# Nanobody side chains at the surface of a viral metagenome peptidase

The target, a peptidase from a viral metagenome (possibly one domain of it): MKTKKQILNKKVTEAFVKKNTWFSGTTRMNLGWGNGYVVIPKGHKLHGKSYDEIHNLIPSLRVNGGLTFSKDANNLDWDELPENSKDGWVVGFDTVRYGDTFERWSKENVIAEAEKLKKQLEKYV

The starting nanobody, numbered sequentially along the chain like the target: QVQLVETGGGLVQPGGSLRLSCTASGFTIEDYGSTWYRQAPGKQRELVAVIASYPGRTNYTDSVRGRFTISRDNTKNMVYLQMNSLKPEDTAVYYCNVNSVKSWGQGTQVTVSS

Computed backbone of the complex, before any changes:
């Protein structure tokens, strides 16, 4: 039987992605399709932590360029936010690093990276 | 109501400098990636510079790298483009935009001519 903490963390943590609007037209800057995010539920130990604090707490955490986003979900008006994001904490990474490309960071690859981020955060108890 | 207003354009000589400003209203600009585009007459709009939403990582097209600097002032809800060492080929209408927001301002004209 899983503990309450394991069940709660697994049940509410969710990955999502957000398209970069500059990609949809003809652009001379080749960057990734979009950014990836994870909603951390209220009550999780990582809730409310800055991306620097999260990296300090999980030194093994790996995501493209490190985390570059950490904010209260209630302060975001994003259509991409999952329905269960109320009172959550959103962390994420971008695909605007030097060397990021649309080929490397296609929509499918951004989704996969966000899911990998989610799994790493779920392991932290 | 989402609005973006570009200012700071003008006529300058080659080698000159200009600072463009983009004032955002109706949303918190820090929460989104911001961009500068430009469009020369008869050409498609091209992306020039980006600043990530947080903590503000920047990137540039090769033709402006080292000459242009994008920045953000979160307290004023503004994005800037500092343009140095301007060339005639930088002549265009410059637009700011925000990742995931489809609203466009009217742009600001930059003309680099001797």
């Amino acid at each position: 039987m899983k503990t309450k903490k394991q069940i709660l963390n697994k049940k509410v943590t969710e990955a999502f992605v957000k398209k970069n609007t500059w990609f949809s037209g003809t652009t001379r800057m080749n960057l990734g399709w979009g950014n990836g995010y994870v909603v951390i539920p209220k009550g999780h130990k990582l809730h409310g932590k800055s991306y620097d604090e999260i990296h300090n707490l999980i030194p093994s955490l790996r995501v493209n360029g490190g985390l570059t986003f950490s904010k209260d979900a209630n302060n975001l008006d994003w259509d991409e936010l999952p329905e269960n994001s109320k009172d959550g904490w959103v962390v994420g990474f971008d695909t605007v690093r030097y060397g990021d490309t649309f080929e490397r960071w296609s929509k499918e690859n951004v989704i996969a990276e966000a899911e990998k981020l989610k799994k790493q955060l779920e392991k932290y108890v | 109501q989402v609005q973006l207003v570009e200012t700071g354009g003008g006529l300058v000589q080659p080698g000159g400098s200009l600072r463009l400003s983009c004032t955002a209203s109706g949303f918190t600009i820090e929460d989104y990636g911001s961009t500068w585009y430009r469009q020369a007459p008869g050409k498609q709009r091209e992306l020039v510079a980006v600043i990530a939403s947080y903590p503000g990582r920047t990137n540039y097209t090769d033709s402006v790298r080292g000459r242009f600097t994008i920045s953000r002032d979160n307290t004023k809800n503004m994005v800037y483009l500092q343009m140095n060492s301007l060339k005639p080929e930088d002549t265009a209408v410059y637009y700011c935009n925000v990742n995931s927001v489809k609203s466009w301002g009217q742009g600001t004209q930059v003309t680099v001519s001797s």

All structures and binding effects here are computational predictions, and only experiments could confirm them.

## CDR1 and CDR2 around the target's F69 and W78

Design 1 made the CDR1 swap Y32F and ranked about level with the starting nanobody, which remained the current lead. Y32 had rested against the target's K18 and W78 and hydrogen-bonded to D77. Phenylalanine, lacking the hydroxyl, lay among the target's F69, L76 and W78 instead. The added hydrophobic contact may have offset the lost bond.

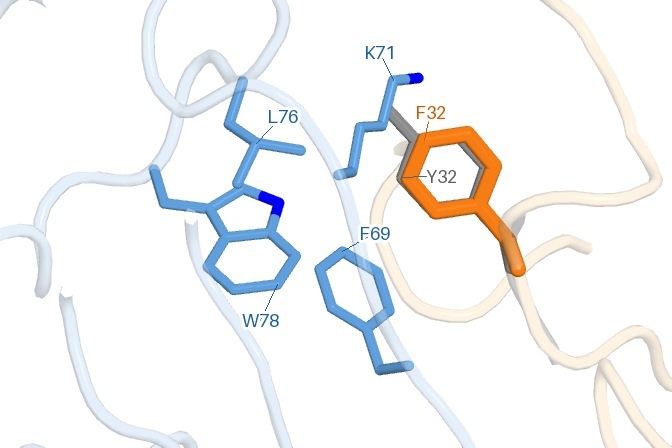
Y32F near target F69, K71, L76 and W78, with the old binder overlaid on the new pose, the old side chain gray, the new one orange and target residues blue. Throughout, dashed lines are the polar contacts of just the one model drawn; the text follows the consensus of the predictions, so the two can differ.

Design 2 combined Y54D and P55S in CDR2 and gave a large predicted gain, becoming the current lead. Y54 had leaned on the target's Y51, whereas D54 met F69 and K71 and hydrogen-bonded to the backbone of S70. S55 kept proline's contacts with target Y51 and T68 and added a backbone-to-backbone hydrogen bond with T68. The binder's E30 also reached target K71. The loop seemed to fit this strand more closely, though neither swap could be credited alone.

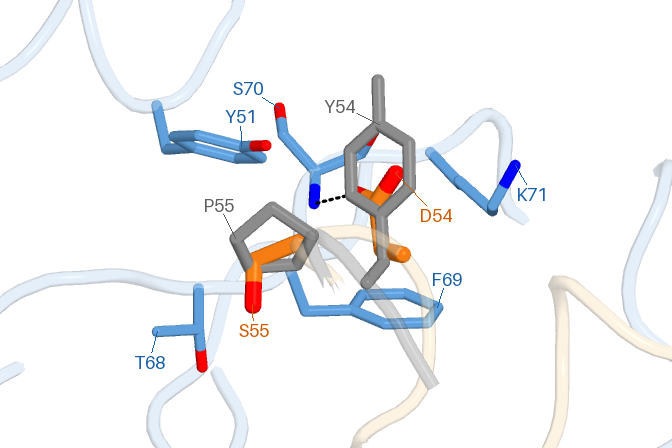
Y54D and P55S with target Y51, T68, F69, S70 and K71.

Design 3 carried Y32W and ranked lower than the current lead. Y32 had touched the target's W78 and hydrogen-bonded to the backbone of D77. Tryptophan contacted K18, D77 and W78 without that bond, while the binder's S55, N59 and N99 lost contacts elsewhere. Since phenylalanine had been tolerated earlier, the larger ring system was a likelier cause than the missing hydroxyl.

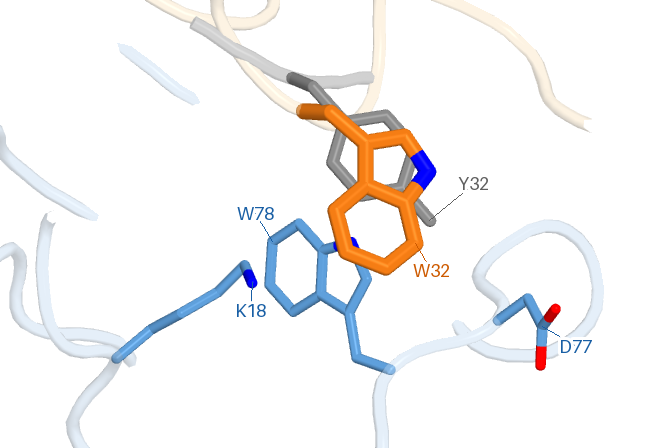
Y32W with target K18, D77 and W78.

## CDR1 and CDR3 beside the target's K18 to W22

With G33R in CDR1, design 4 had much weaker predicted binding. Glycine had only grazed the target's W22. Arginine lay against that ring and hydrogen-bonded to N20 and the backbone of T21, but the binder's D31, V50 and R57 lost contacts with target K71, V96 and D94, respectively. Making room for a long side chain probably shifted the nanobody at a cost the new bonds could not repay.

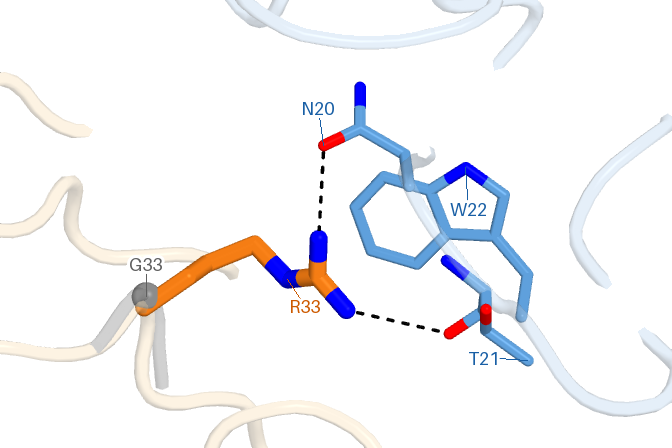
G33R with target N20, T21 and W22.

Design 5, with S100D in CDR3, was far inferior by the score. Serine had hydrogen-bonded to the target's K18 and, through its own backbone, to T21. Aspartate formed a salt bridge with K18 but gave up the T21 bond, and the neighboring binder residue N99 lay less closely against target N20. Pairing opposite charges apparently mattered less here than the geometry serine allowed.

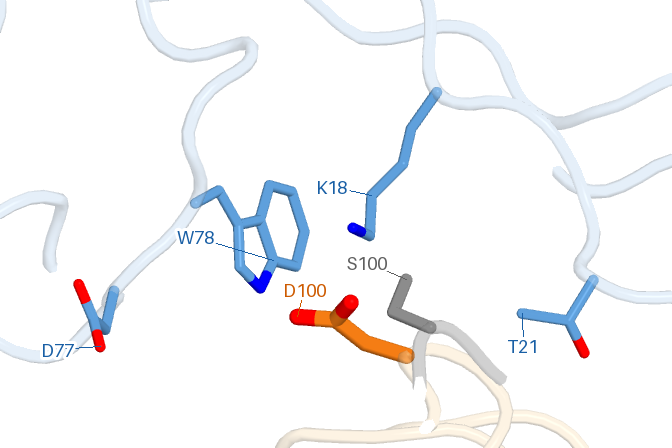
S100D with target K18, T21, D77 and W78.

## CDR2 and the target's D94 to Y98 loop

Design 6 paired N59F in CDR2 with V101I in CDR3 and showed a large predicted loss. N59 had hydrogen-bonded to the backbone of the target's V96 and R97, while V101 had scarcely reached T21. The new complex could not be placed reliably, so its contacts were unknown. A phenylalanine side chain cannot make asparagine's bonds, but the two swaps could not be separated.

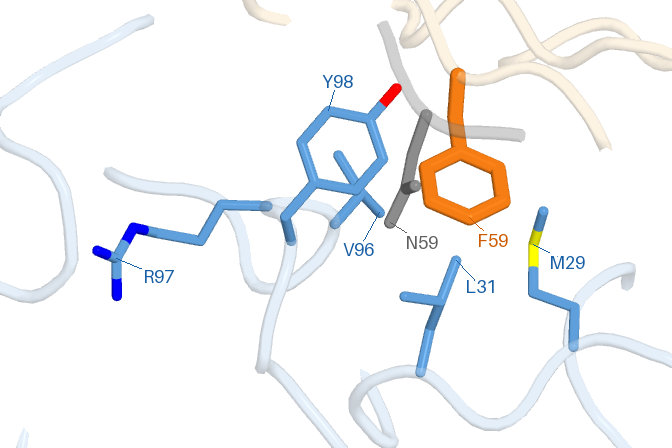
N59F with target M29, L31, V96, R97 and Y98.

In design 7, the CDR2 swap A52K was predicted to diminish binding sharply. Alanine had sat at the edge of contact with the target's D94 and V96. Lysine might in principle pair with D94, but no trustworthy binding arrangement emerged. A long, charged side chain may simply have been hard to accommodate there.

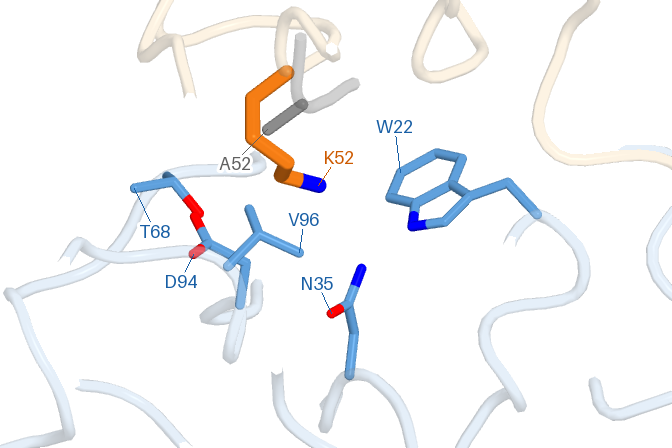
A52K with target W22, N35, T68, D94 and V96.

Design 8 introduced N59I alone and ranked far below the current lead. Isoleucine touched the target's V96, R97 and Y98, but could not replace asparagine's hydrogen bonds to the backbone. The binder's R57 also lost its bond to the backbone of target G65. Together with design 6, this suggested that the exposed backbone of this loop needed a polar partner more than a hydrophobic cover.

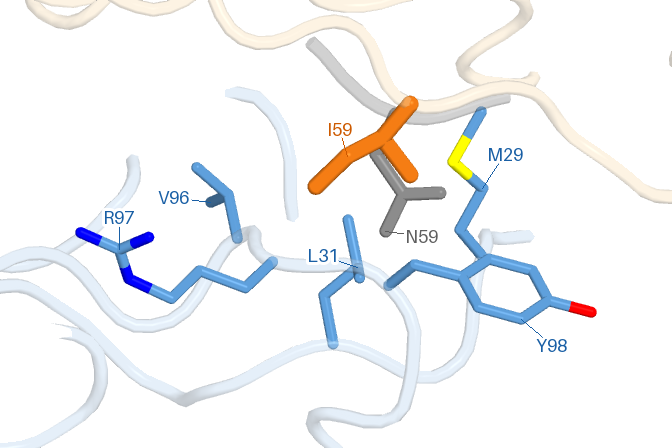
N59I with target M29, L31, V96, R97 and Y98.

## Binder position 54 and the neighbors of target W22

Design 9 made the swap D54I and left predicted binding essentially unchanged, so the current lead stayed. Aspartate's contact with target K71 and its bond to the S70 backbone disappeared, as did the salt bridge from binder E30 to K71. Isoleucine settled against the target's Y51 and F69. Hydrophobic contact with these rings plausibly compensated, implying that a charge at position 54 was not essential in this setting.

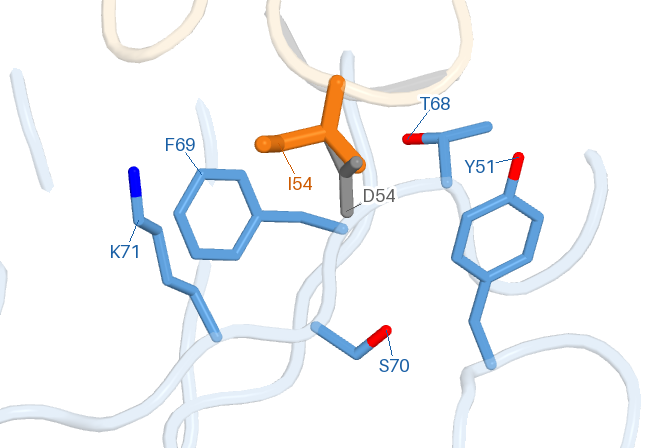
D54I with target Y51, T68, F69, S70 and K71.

N99S in CDR3 put design 10 roughly on a par with the current lead, and was not kept. Asparagine had hydrogen-bonded to the target's N20 and T21 and touched W22. The shorter serine retained only the W22 contact. The contacts did not explain why this cost so little, a reminder that a modelled hydrogen bond need not contribute much.

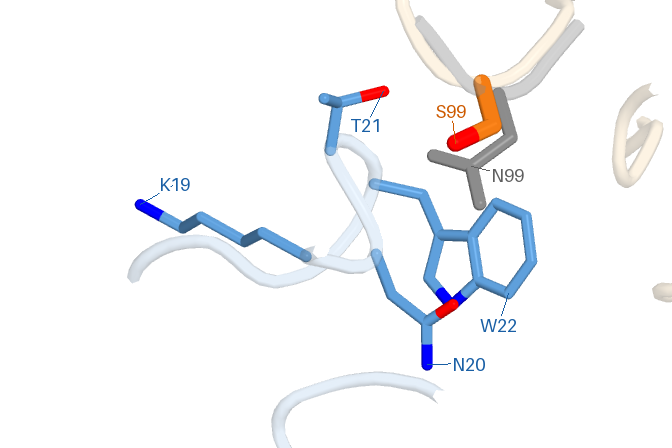
N99S with target K19, N20, T21 and W22.

Design 11 joined T35L in CDR1 to D54W and was inferior by the score. Leucine touched the target's W22 as threonine had, while the binder's framework residue Y37 lost contact with that ring. W54 still met target F69 and K71, but lacked the S70 backbone bond, and binder E30 no longer paired with K71. Either enlargement could have displaced useful neighbors.

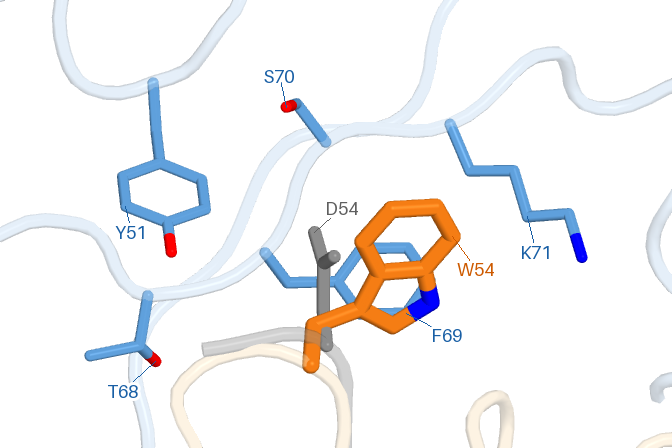
D54W with target Y51, T68, F69, S70 and K71.

Predicted binding was weaker for design 12, which carried D54S. Of aspartate's target partners, serine kept only F69, and the salt bridge between binder E30 and target K71 was again lost. Isoleucine had shed the same polar contacts without a clear penalty, so serine probably offered too little surface in return.

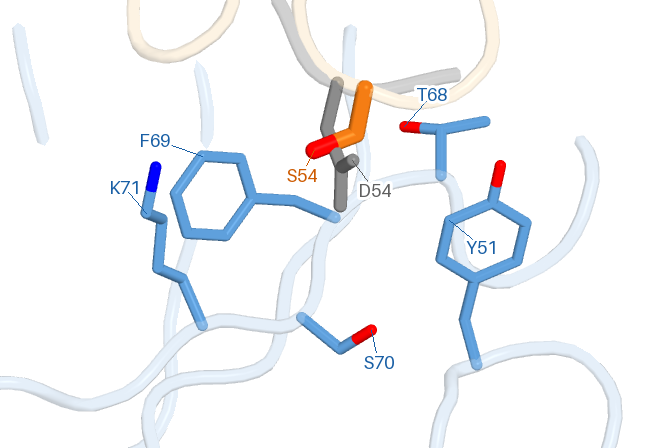
D54S with target Y51, T68, F69, S70 and K71.

Design 13 lengthened the acid with D54E and scored about the same as the current lead, which kept D54. Glutamate preserved the contacts with target F69 and K71 and the S70 backbone bond, and also reached Y51. Meanwhile, binder S55 lost touch with target Y51, and binder N59 lay less closely against V96. These small exchanges appeared to cancel out.

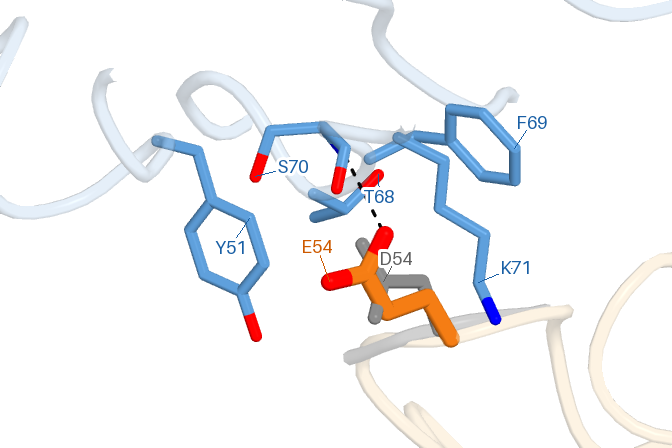
D54E with target Y51, T68, F69, S70 and K71.

## CDR1 at the target's K71

Design 14 shortened a CDR1 acid with E30D, for a large predicted loss. Glutamate had lain along the target's K71 and formed a salt bridge with it, whereas aspartate hardly reached it. Binder D54 picked up a bridge to K71, but S55 and N99 lost contacts. Reach seemed to matter as well as charge, although the E30 bridge alone could not explain the drop, since design 9 had lost it without a clear cost.

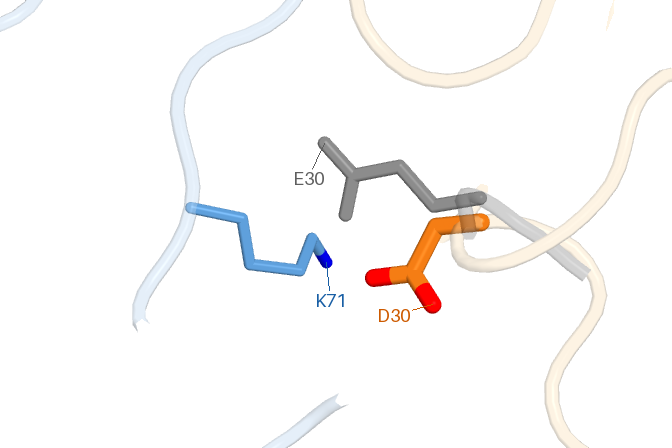
E30D with target K71.

In design 15, D31Y in CDR1 was predicted to boost binding, and this became the current lead. Aspartate had touched the target's K71 and L76 and formed a salt bridge with K71. Tyrosine kept both neighbors and extended to N75, while binder D54 gained a bridge to K71. With other acids available to pair with the lysine, position 31 was probably better used for a broad ring against leucine and the lysine's hydrocarbon stem.

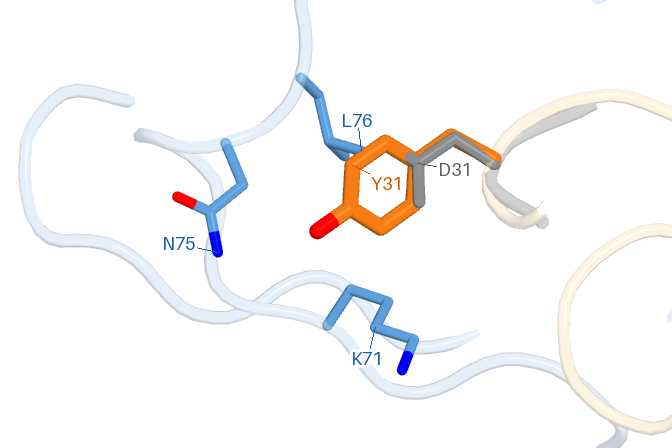
D31Y with target K71, N75 and L76.

## CDR2 around the target's Y51, T68 and F69

Design 16 placed S53R in CDR2 and ranked far lower than the current lead. Arginine maintained serine's contact with target F69 and added a hydrogen bond to the target's Y37. However, binder Y32 parted from target W78, and binder R57 fitted less closely against D94. As at position 33, a bulky replacement for a small residue seemed to unsettle the surrounding interface.

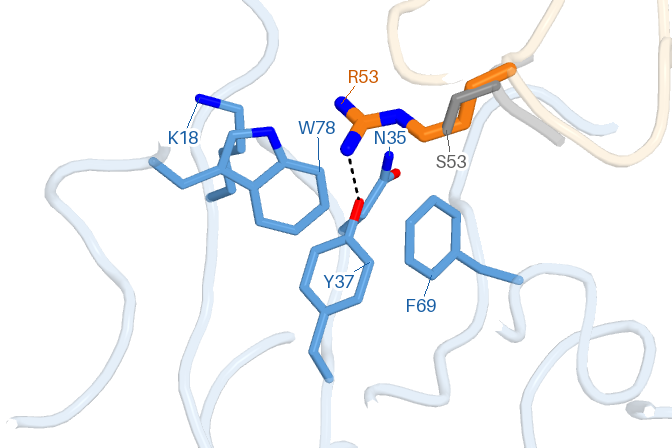
S53R with target K18, N35, Y37, F69 and W78.

Design 17 restored the original proline with S55P and was superior by the score, taking over as the current lead. Serine had touched the target's Y51 and T68 and hydrogen-bonded to the T68 backbone, while proline made no consistent target contact. Binder D54 moved away from target F69, S70 and K71 to sit against Y51 and T68, hydrogen-bonding to Y51. Proline restricts the backbone, so its benefit may have come from shaping the loop and repositioning its neighbor.

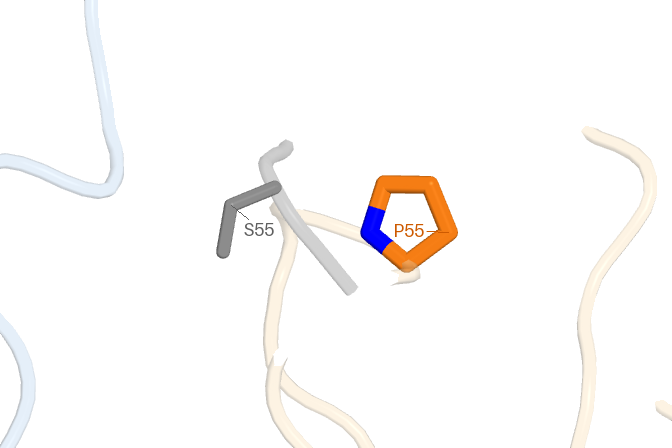
S55P with the old binder overlaid on the new pose and no target residue near enough to be drawn.

Design 18 revisited D54E, now alongside Y31 and P55, and predicted binding was much weaker. Glutamate kept the hydrogen bond and contact with target Y51 but lost T68. The same swap had been neutral in design 13. A stiffer loop may have been less able to absorb the extra length, though the modest contact changes did not fully account for so large a loss.

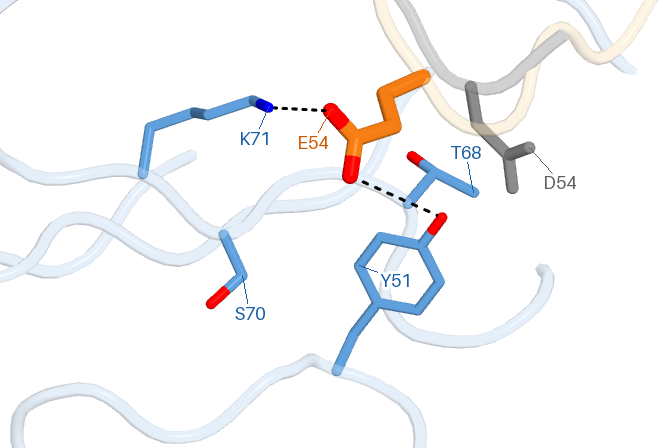
D54E with target Y51, T68, S70 and K71.

Design 19 combined A52M with P55S and ranked lower than the current lead. Methionine reached the target's W22, D94 and V96, where alanine had made little contact. S55 regained its backbone bond with target T68, and binder D54 returned to F69, S70 and K71, losing its Y51 bond and T68 contact. The salt bridge from binder E46 to target R28 also vanished. Serine had already ranked below proline in this setting, so methionine's own effect remained uncertain.

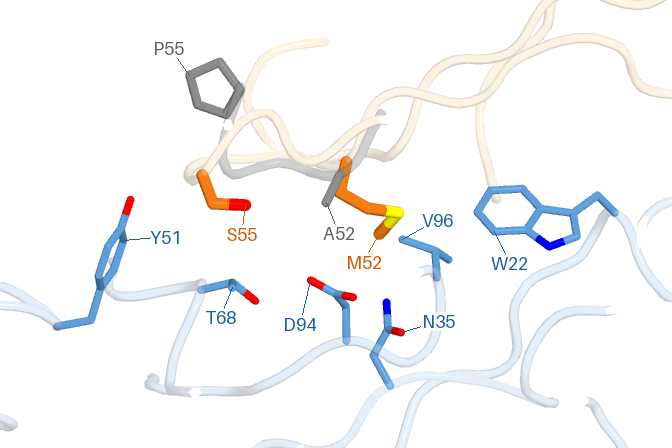
A52M and P55S with target W22, N35, Y51, T68, D94 and V96.

## The complex and the target's preferences

Design 17 was the best overall, ranking far above the starting nanobody with a confidently modelled interface. It differed from the start only by D31Y and Y54D.

Its sequence: QVQLVETGGGLVQPGGSLRLSCTASGFTIEYYGSTWYRQAPGKQRELVAVIASDPGRTNYTDSVRGRFTISRDNTKNMVYLQMNSLKPEDTAVYYCNVNSVKSWGQGTQVTVSS

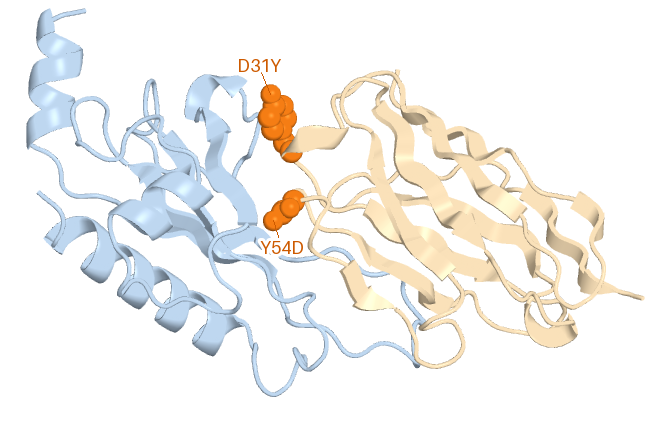
The whole final complex, with the target pale blue, the binder pale orange and the side chains that differ from the start as orange spheres.

In CDR1, the predictions favored a long acid at position 30 to reach target K71, and tyrosine at 31 against K71, N75 and L76. Position 32 suited a single aromatic ring beside target W78, with tryptophan ranking lower.

In CDR2, they favored aspartate at 54 against target Y51 and T68, supported by proline at 55. Asparagine at 59 supplied the polar side chain preferred by the backbone of target V96 and R97. In CDR3, serine was favored over aspartate at 100, bonding to target K18 and T21, while position 99 tolerated either asparagine or serine.

Other modelled contacts were never tested by a single swap. The binder's T35, L47 and V50 surrounded target W22, and its Y37 and R45 met F23. Binder E46 and R57 formed salt bridges with target R28 and D94, respectively.

The predictions argued against long, positively charged side chains at binder positions 33, 52 and 53, against a hydrophobic residue at 59, and against shortening E30 or lengthening D54 beside proline. Overall, they favored side chains that fitted without displacing their neighbors over those that merely added a hydrogen bond or salt bridge.